# Fitting an antibody to a helix and loop of a DUF4936 protein

A proline stood out on the target surface, near the end of an alanine-rich helical stretch and just before a short loop. The target was a DUF4936 family protein from Rubrivivax, and the binder was an antibody Fv. All structures and binding effects described here were computed, and none was measured.

Target: MRRYVYYRVAEGEVGACAEAARAVIASLPFGVELLRRPETRDGLATLMEVHQAPDEDAATDAEARLAAALAPWIVGKRHVERFVPL

Starting design: VH: QITLKESGPTLVKPTQTLTLTCTVSGFSLTDVGVHWIRQPPGKALEWLGVIFILGKTKYNAAFMSRLTITKDNSKNQVVLTMNNMDPVDTATYYCARVNEPTDVLLYWGQGTLVTVSS VL: DIQMTQSPSSLSASVGDRVTITCKASQDIDDLLAWYQQKPGKAPKLLIYDASSRQTGVPDRFSGSGYGTDFTFTISSLQPEDIATYFCQQLYRKPLTFGQGTKLEIK

The two are predicted to dock like this:
Amino acid sequence: MRRYVYYRVAEGEVGACAEAARAVIASLPFGVELLRRPETRDGLATLMEVHQAPDEDAATDAEARLAAALAPWIVGKRHVERFVPL
Amino acid sequence: QITLKESGPTLVKPTQTLTLTCTVSGFSLTDVGVHWIRQPPGKALEWLGVIFILGKTKYNAAFMSRLTITKDNSKNQVVLTMNNMDPVDTATYYCARVNEPTDVLLYWGQGTLVTVSS
Amino acid sequence: DIQMTQSPSSLSASVGDRVTITCKASQDIDDLLAWYQQKPGKAPKLLIYDASSRQTGVPDRFSGSGYGTDFTFTISSLQPEDIATYFCQQLYRKPLTFGQGTKLEIK
């Protein structure tokens, strides 16, 4: 299962947000890649998480943990897109 | 069975420090943040601040010079400290938490009225 | 900070009337707006979240709409138990902010 999770963070807070995200990712039983859109808009950066979860339960747990840990920095919503193998 | 309950003094003299404790049950402070909100009698709700699961805080700028929020995860307690109380700080103080997956404040304590007077 | 301007500040209506309250955000907040009911001596109760989604257990006479900056809360047929103060709140960005409230009374 793959989940693509994106959200906005104030440009000056990207470093702190990424540090917190990497700490949670290091504790997960699967890989999550953390990316940034190169453009900013209205002082907000867009971050992307690419979750390589083995199953729905693992993906749901990781999303809950990351959402709670990153709540201090997120502007608006975490947008989640789910994909499964063909 | 999710509950939050505010406790602390109901009467405080001007210039004193207010300390309120929010005791939570039915959830872990490692899973969700806790907010503090107050309401002066007959007036609007004022958001004071929040403490998140890893201990980071955010405060309303109007109060941040005299406001501290801390927590003890093992005691299920979140503590509000507000220095230099003034009669205008007379209000009902609430603690509250969001309803996951939304960020809306669904669970509120009953509130505690704090009166600041000589 | 995002200011929430709510109107009217008070209103008086009869049982069975349609009641409309508005809330305006000082900047675009998408649909991240909640409506609360507060009765005297009680904590706020969530009615509507995400501008238009009704919380579980809330009667369907309560509804909300809007996106961006302009939001509306409606009671389709006012009941005696709906006497309360109603507040909007934005959830888009910290610090979280509330409207000033609308005190609803029965004629």

Residues were numbered sequentially along each chain, without an antibody numbering scheme. From CDR-H2, heavy F52, I53 and K56 covered target A68, A69, A71, P72 and W73, with heavy K58 alongside. Light L32, Y92 and R93 met the target loop, V75 to K77, while light D30 and D31 formed salt bridges with target R8 and K77.

## 1. Heavy L54F/light R93K

Heavy L54F/light R93K ranked about level with the start, which remained the current lead. The phenylalanine rested on target A69, which leucine had only grazed, but the lysine lost arginine's contact with target V75. Gain and loss may have cancelled.

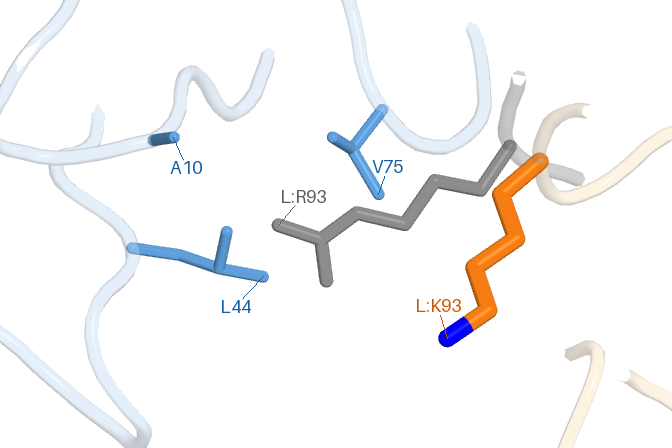
Light R93K is shown with the old side chain gray, the new one orange, and target A10, L44 and V75 blue. Each close-up shows one of several predicted models, with close polar atoms joined by dashes; the text counts only contacts that most of the models share.

## 2. Light D50I

Light D50I left predicted binding essentially unchanged and was not kept. Neither side chain made steady contact with the target, which probably explains why removing the charge mattered little.

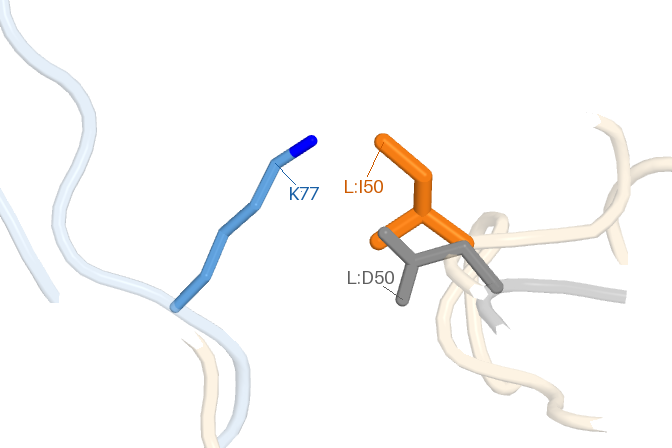
Light D50I is shown with target K77.

## 3. Heavy E100I/light D50E

Heavy E100I/light D50E ranked higher and became the current lead. Neither original residue had engaged the target steadily. Now the CDR-H3 isoleucine brushed target A64 and A68, and the CDR-L2 glutamate just reached target K77. A nonpolar group plausibly suited the alanines, and a longer acid the lysine, but their contributions were not separated.

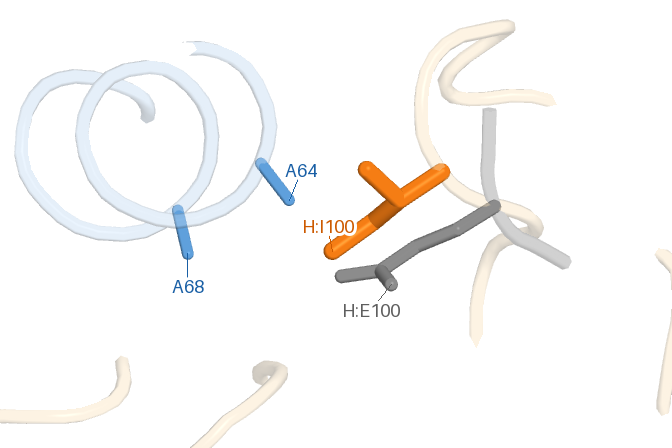
Heavy E100I is shown with target A64 and A68.

## 4. Heavy K58Q/light R93P

Predicted binding was weaker with heavy K58Q/light R93P. Glutamine preserved the hydrogen bond to the target P72 backbone, but proline gave up target V75. Light Y92 lost its backbone hydrogen bond with target G76, and light D30 its salt bridge. Proline's constrained backbone may have distorted CDR-L3.

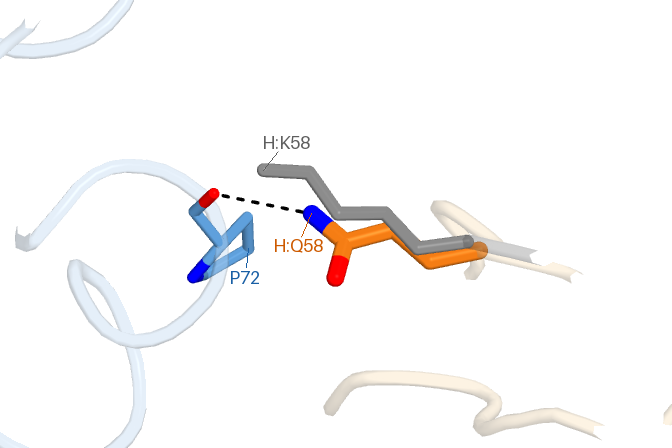
Heavy K58Q is shown with target P72.

## 5. Heavy F52L/light R93M

Heavy F52L/light R93M ranked far lower than the current lead. Leucine retained target P72 but not A71, while methionine still met target V75. The antibody shifted, and heavy I53 came off target A68. Losing the ring may have unseated CDR-H2, although neither mutation was tested alone.

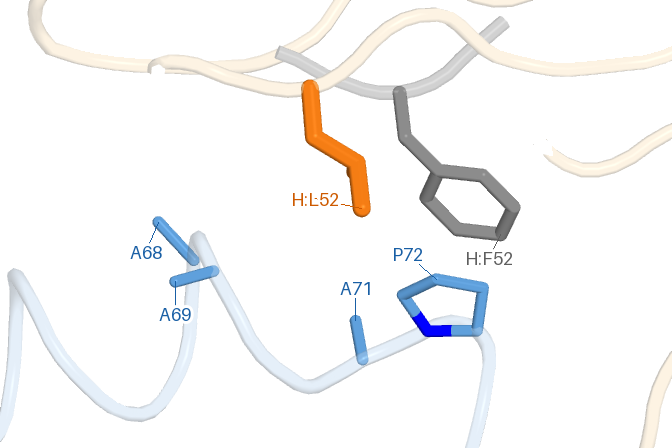
Heavy F52L is shown with target A68, A69, A71 and P72.

## 6. Heavy I53D/light Y92Q

With heavy I53D/light Y92Q, predicted affinity was much lower. The antibody could not be placed reliably, so its new contacts were unknown. Isoleucine had covered target A68 and A69, and tyrosine target V75 and G76. Making both more polar probably undermined packing on helix and loop together.

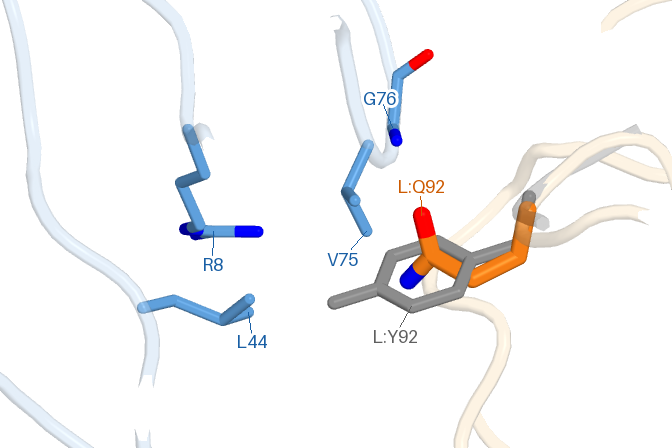
Light Y92Q, overlaid on the earlier design's pose, is shown with target R8, L44, V75 and G76.

## 7. Heavy I53L/light R93L

The modelled interaction got far weaker with heavy I53L/light R93L. Yet the leucines met the same target residues as their predecessors: A68 and A69 for the heavy chain, V75 for the light. The contacts did not explain the drop.

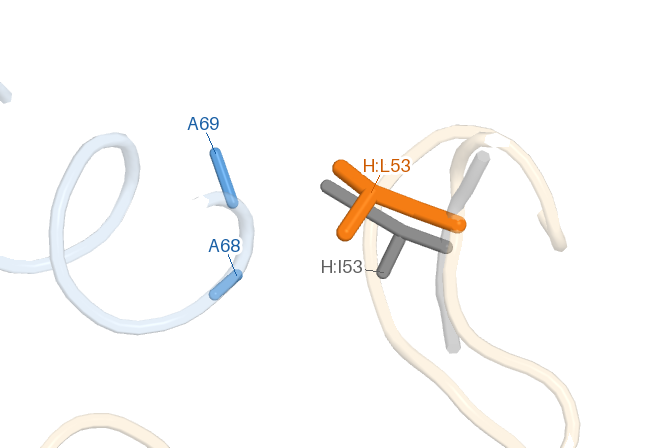
Heavy I53L is shown with target A68 and A69.

## 8. Heavy F52I

Heavy F52I ranked about the same, and the current lead stood. Isoleucine held target P72 and exchanged A71 for A69 and W73. Heavy K56 and K58 gained salt bridges with target E19 and E13, while light D30 lost its own. The new contacts may have compensated for the missing ring.

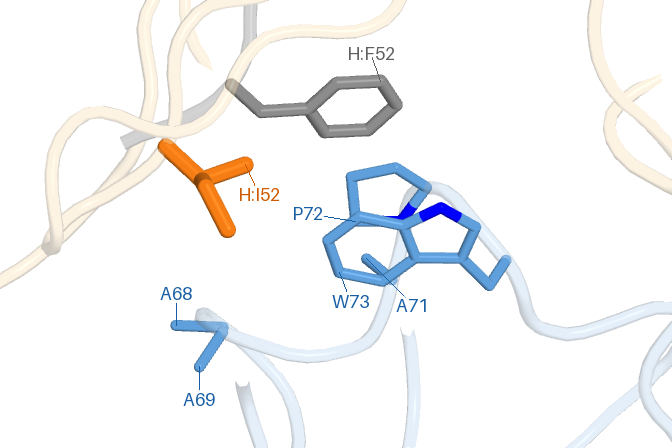
Heavy F52I is shown with target A68, A69, A71, P72 and W73.

## 9. Light L32N

Light L32N was predicted to bind more tightly and became the current lead. Leucine had lain against target G76 and K77, whereas asparagine kept only G76. Extra packing therefore did not explain the gain. A small polar amide may have been better suited to the loop backbone and the nearby charged lysine.

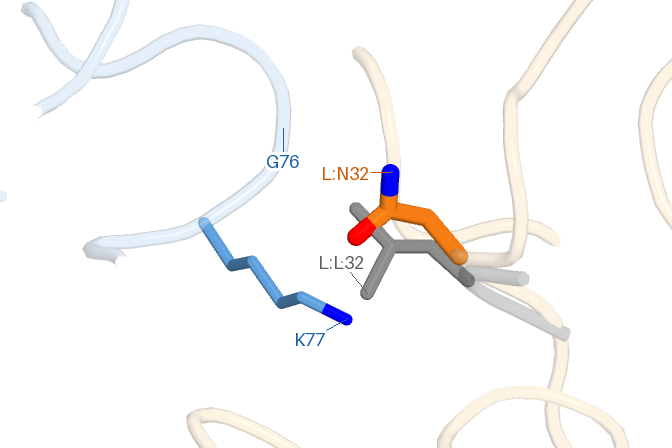
Light L32N is shown with target G76 and K77.

## 10. Heavy K56V

Predicted affinity hardly moved with heavy K56V, which was not carried forward. Valine kept target P72 and added W73. Nearby, heavy K58 traded its hydrogen bond to target P72 for packing there and a salt bridge with target E13, apparently without net benefit.

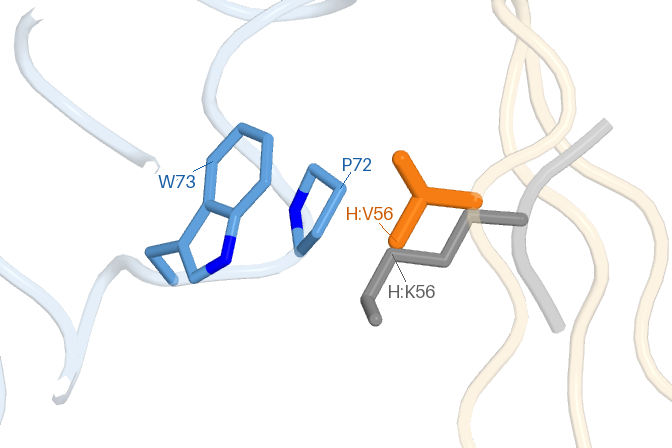
Heavy K56V is shown with target P72 and W73.

## 11. Heavy F52W/I100L

Heavy F52W/I100L strengthened the modelled interaction and became the current lead. Tryptophan covered target A71 and P72, as phenylalanine had. Leucine lay on target A67 and A68, where isoleucine had met A64, and heavy P101 gained target E63. The broader ring, the repositioned CDR-H3 contact or both may have fitted the helix more closely.

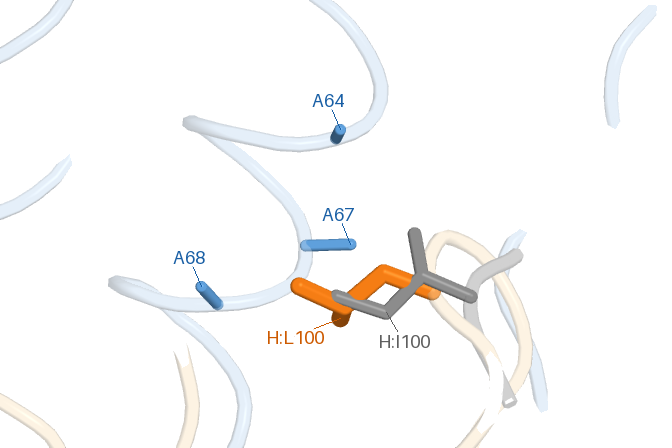
Heavy I100L is shown with target A64, A67 and A68.

## 12. Heavy I53Y/light R93M

Heavy I53Y/light R93M was predicted to bind more weakly. Tyrosine still covered target A68 and A69, but methionine only skimmed target V75, where arginine had rested. Either extra bulk against the helix or looser contact with the loop could have been responsible.

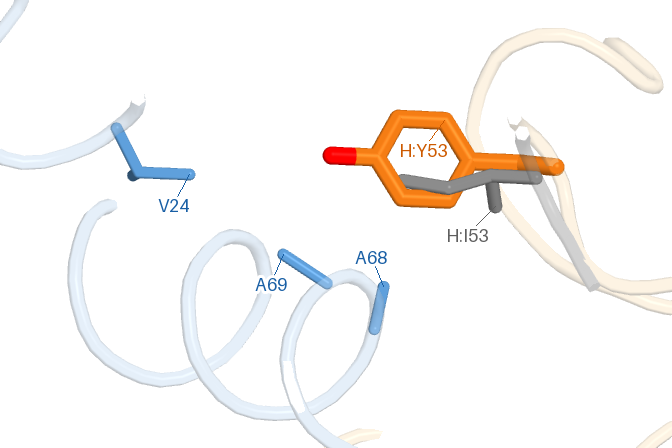
Heavy I53Y is shown with target V24, A68 and A69.

## 13. Heavy L100I/P101F

Heavy L100I/P101F made no clear difference to the ranking and was not kept. Isoleucine met target A64 in place of A67 and A68, while phenylalanine extended proline's contact with target E63 to T60 and A64. Coverage moved along the helix without evident advantage.

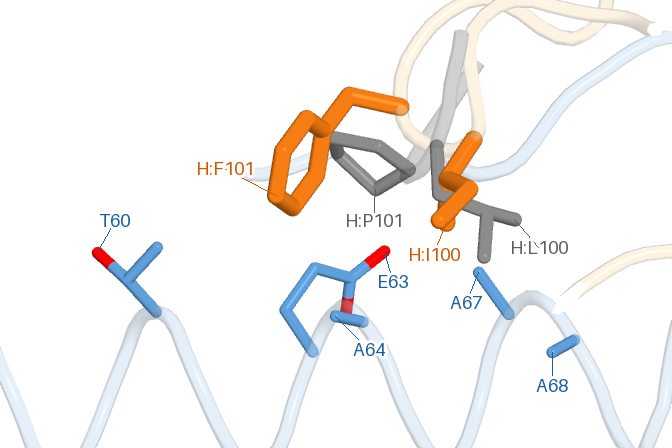
Heavy L100I/P101F is shown with target T60, E63, A64, A67 and A68.

## 14. Light E50D/Y92F

Predicted binding held steady with light E50D/Y92F, leaving the current lead in place. Either acid formed a salt bridge with target K77. Phenylalanine preserved tyrosine's loop contacts, including the backbone hydrogen bond, and added target R8. The tyrosine hydroxyl thus seemed dispensable.

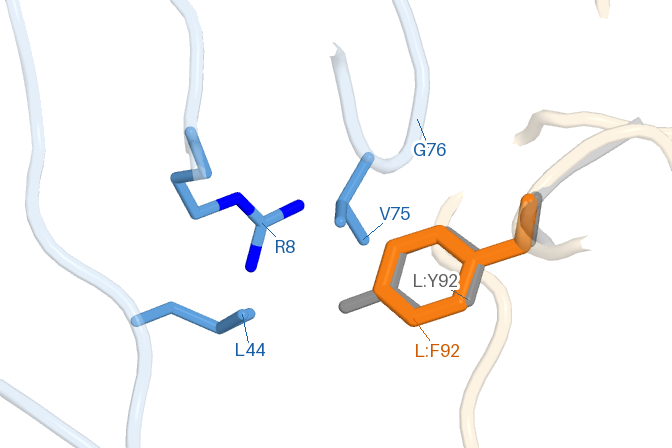
Light Y92F is shown with target R8, L44, V75 and G76.

## 15. Heavy W52M

Heavy W52M lowered predicted affinity sharply. Methionine kept target P72 but swapped A71 for A68, and CDR-H3 lost target A67 and E63. Since isoleucine had earlier been tolerated without reaching A71, that lost contact was an incomplete explanation. Flexible methionine may have supported the interface less firmly than a ring or a beta-branched side chain.

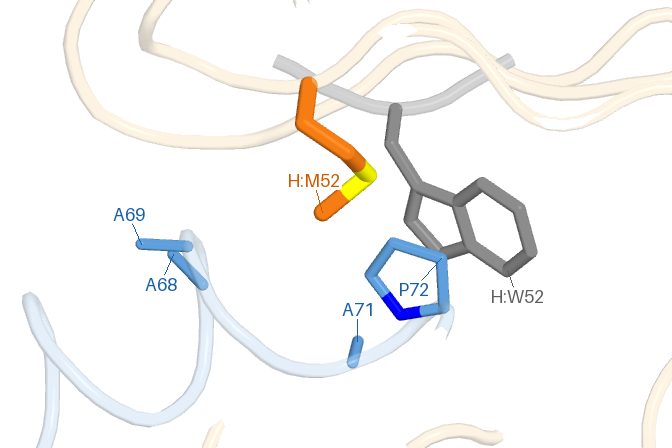
Heavy W52M is shown with target A68, A69, A71 and P72.

## 16. Heavy D31R/light Y92R

Heavy D31R/light Y92R ranked lower. The aspartate had grazed target A68, and its replacement formed a salt bridge with target D61 but pressed against positively charged target R65. Light R92 kept target V75 and the backbone hydrogen bond, yet no longer lay over G76. Charge repulsion or loss of the ring may have outweighed the new bridge.

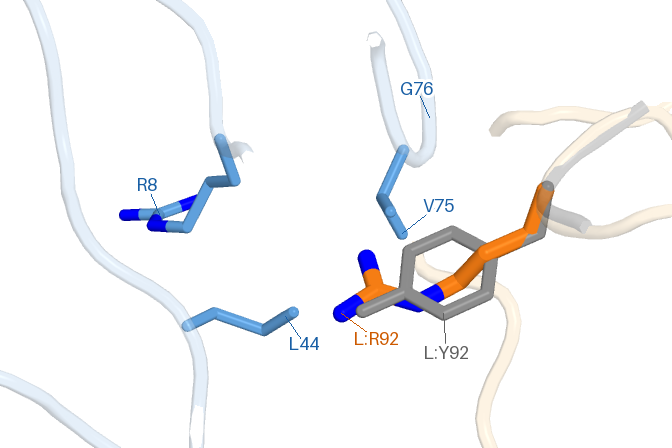
Light Y92R is shown with target R8, L44, V75 and G76.

## The final design

Mutant 11 was the best overall and ranked far higher than the start, with a confidently predicted interface. It carried heavy F52W/E100L and light L32N/D50E.

Final design: VH: QITLKESGPTLVKPTQTLTLTCTVSGFSLTDVGVHWIRQPPGKALEWLGVIWILGKTKYNAAFMSRLTITKDNSKNQVVLTMNNMDPVDTATYYCARVNLPTDVLLYWGQGTLVTVSS VL: DIQMTQSPSSLSASVGDRVTITCKASQDIDDNLAWYQQKPGKAPKLLIYEASSRQTGVPDRFSGSGYGTDFTFTISSLQPEDIATYFCQQLYRKPLTFGQGTKLEIK

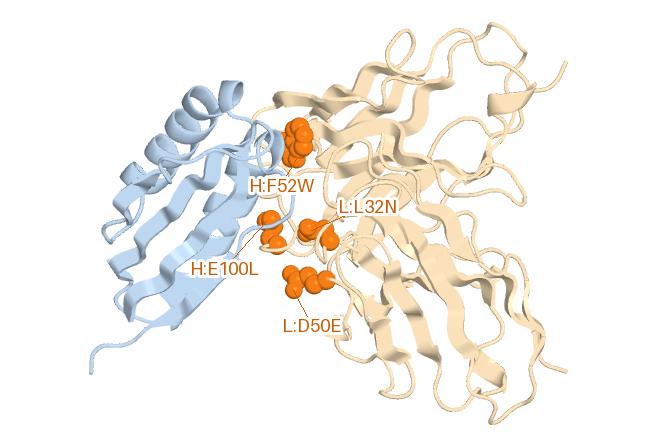
The final complex is shown with the target pale blue, the binder pale orange, and side chains that differ from the start as orange spheres.

## What this target wanted

On the helix, the predictions favored nonpolar side chains of particular shapes: tryptophan at heavy 52 over target A71 and P72, isoleucine at heavy 53 on A68 and A69, and leucine at heavy 100 on A67 and A68.

At the target loop, they favored an aromatic ring at light 92, with its backbone bonded to G76, and asparagine over leucine at light 32. Light R93 rested on target V75, while acids at light 30, 31 and 50 paired with target R8 and K77.

The clearest thing to avoid was methionine at heavy 52. Leucine there, replacements of heavy I53, glutamine or arginine at light 92, and proline, leucine or methionine at light 93 also appeared in lower-ranked mutants, but always with a second mutation, so their individual costs remained uncertain.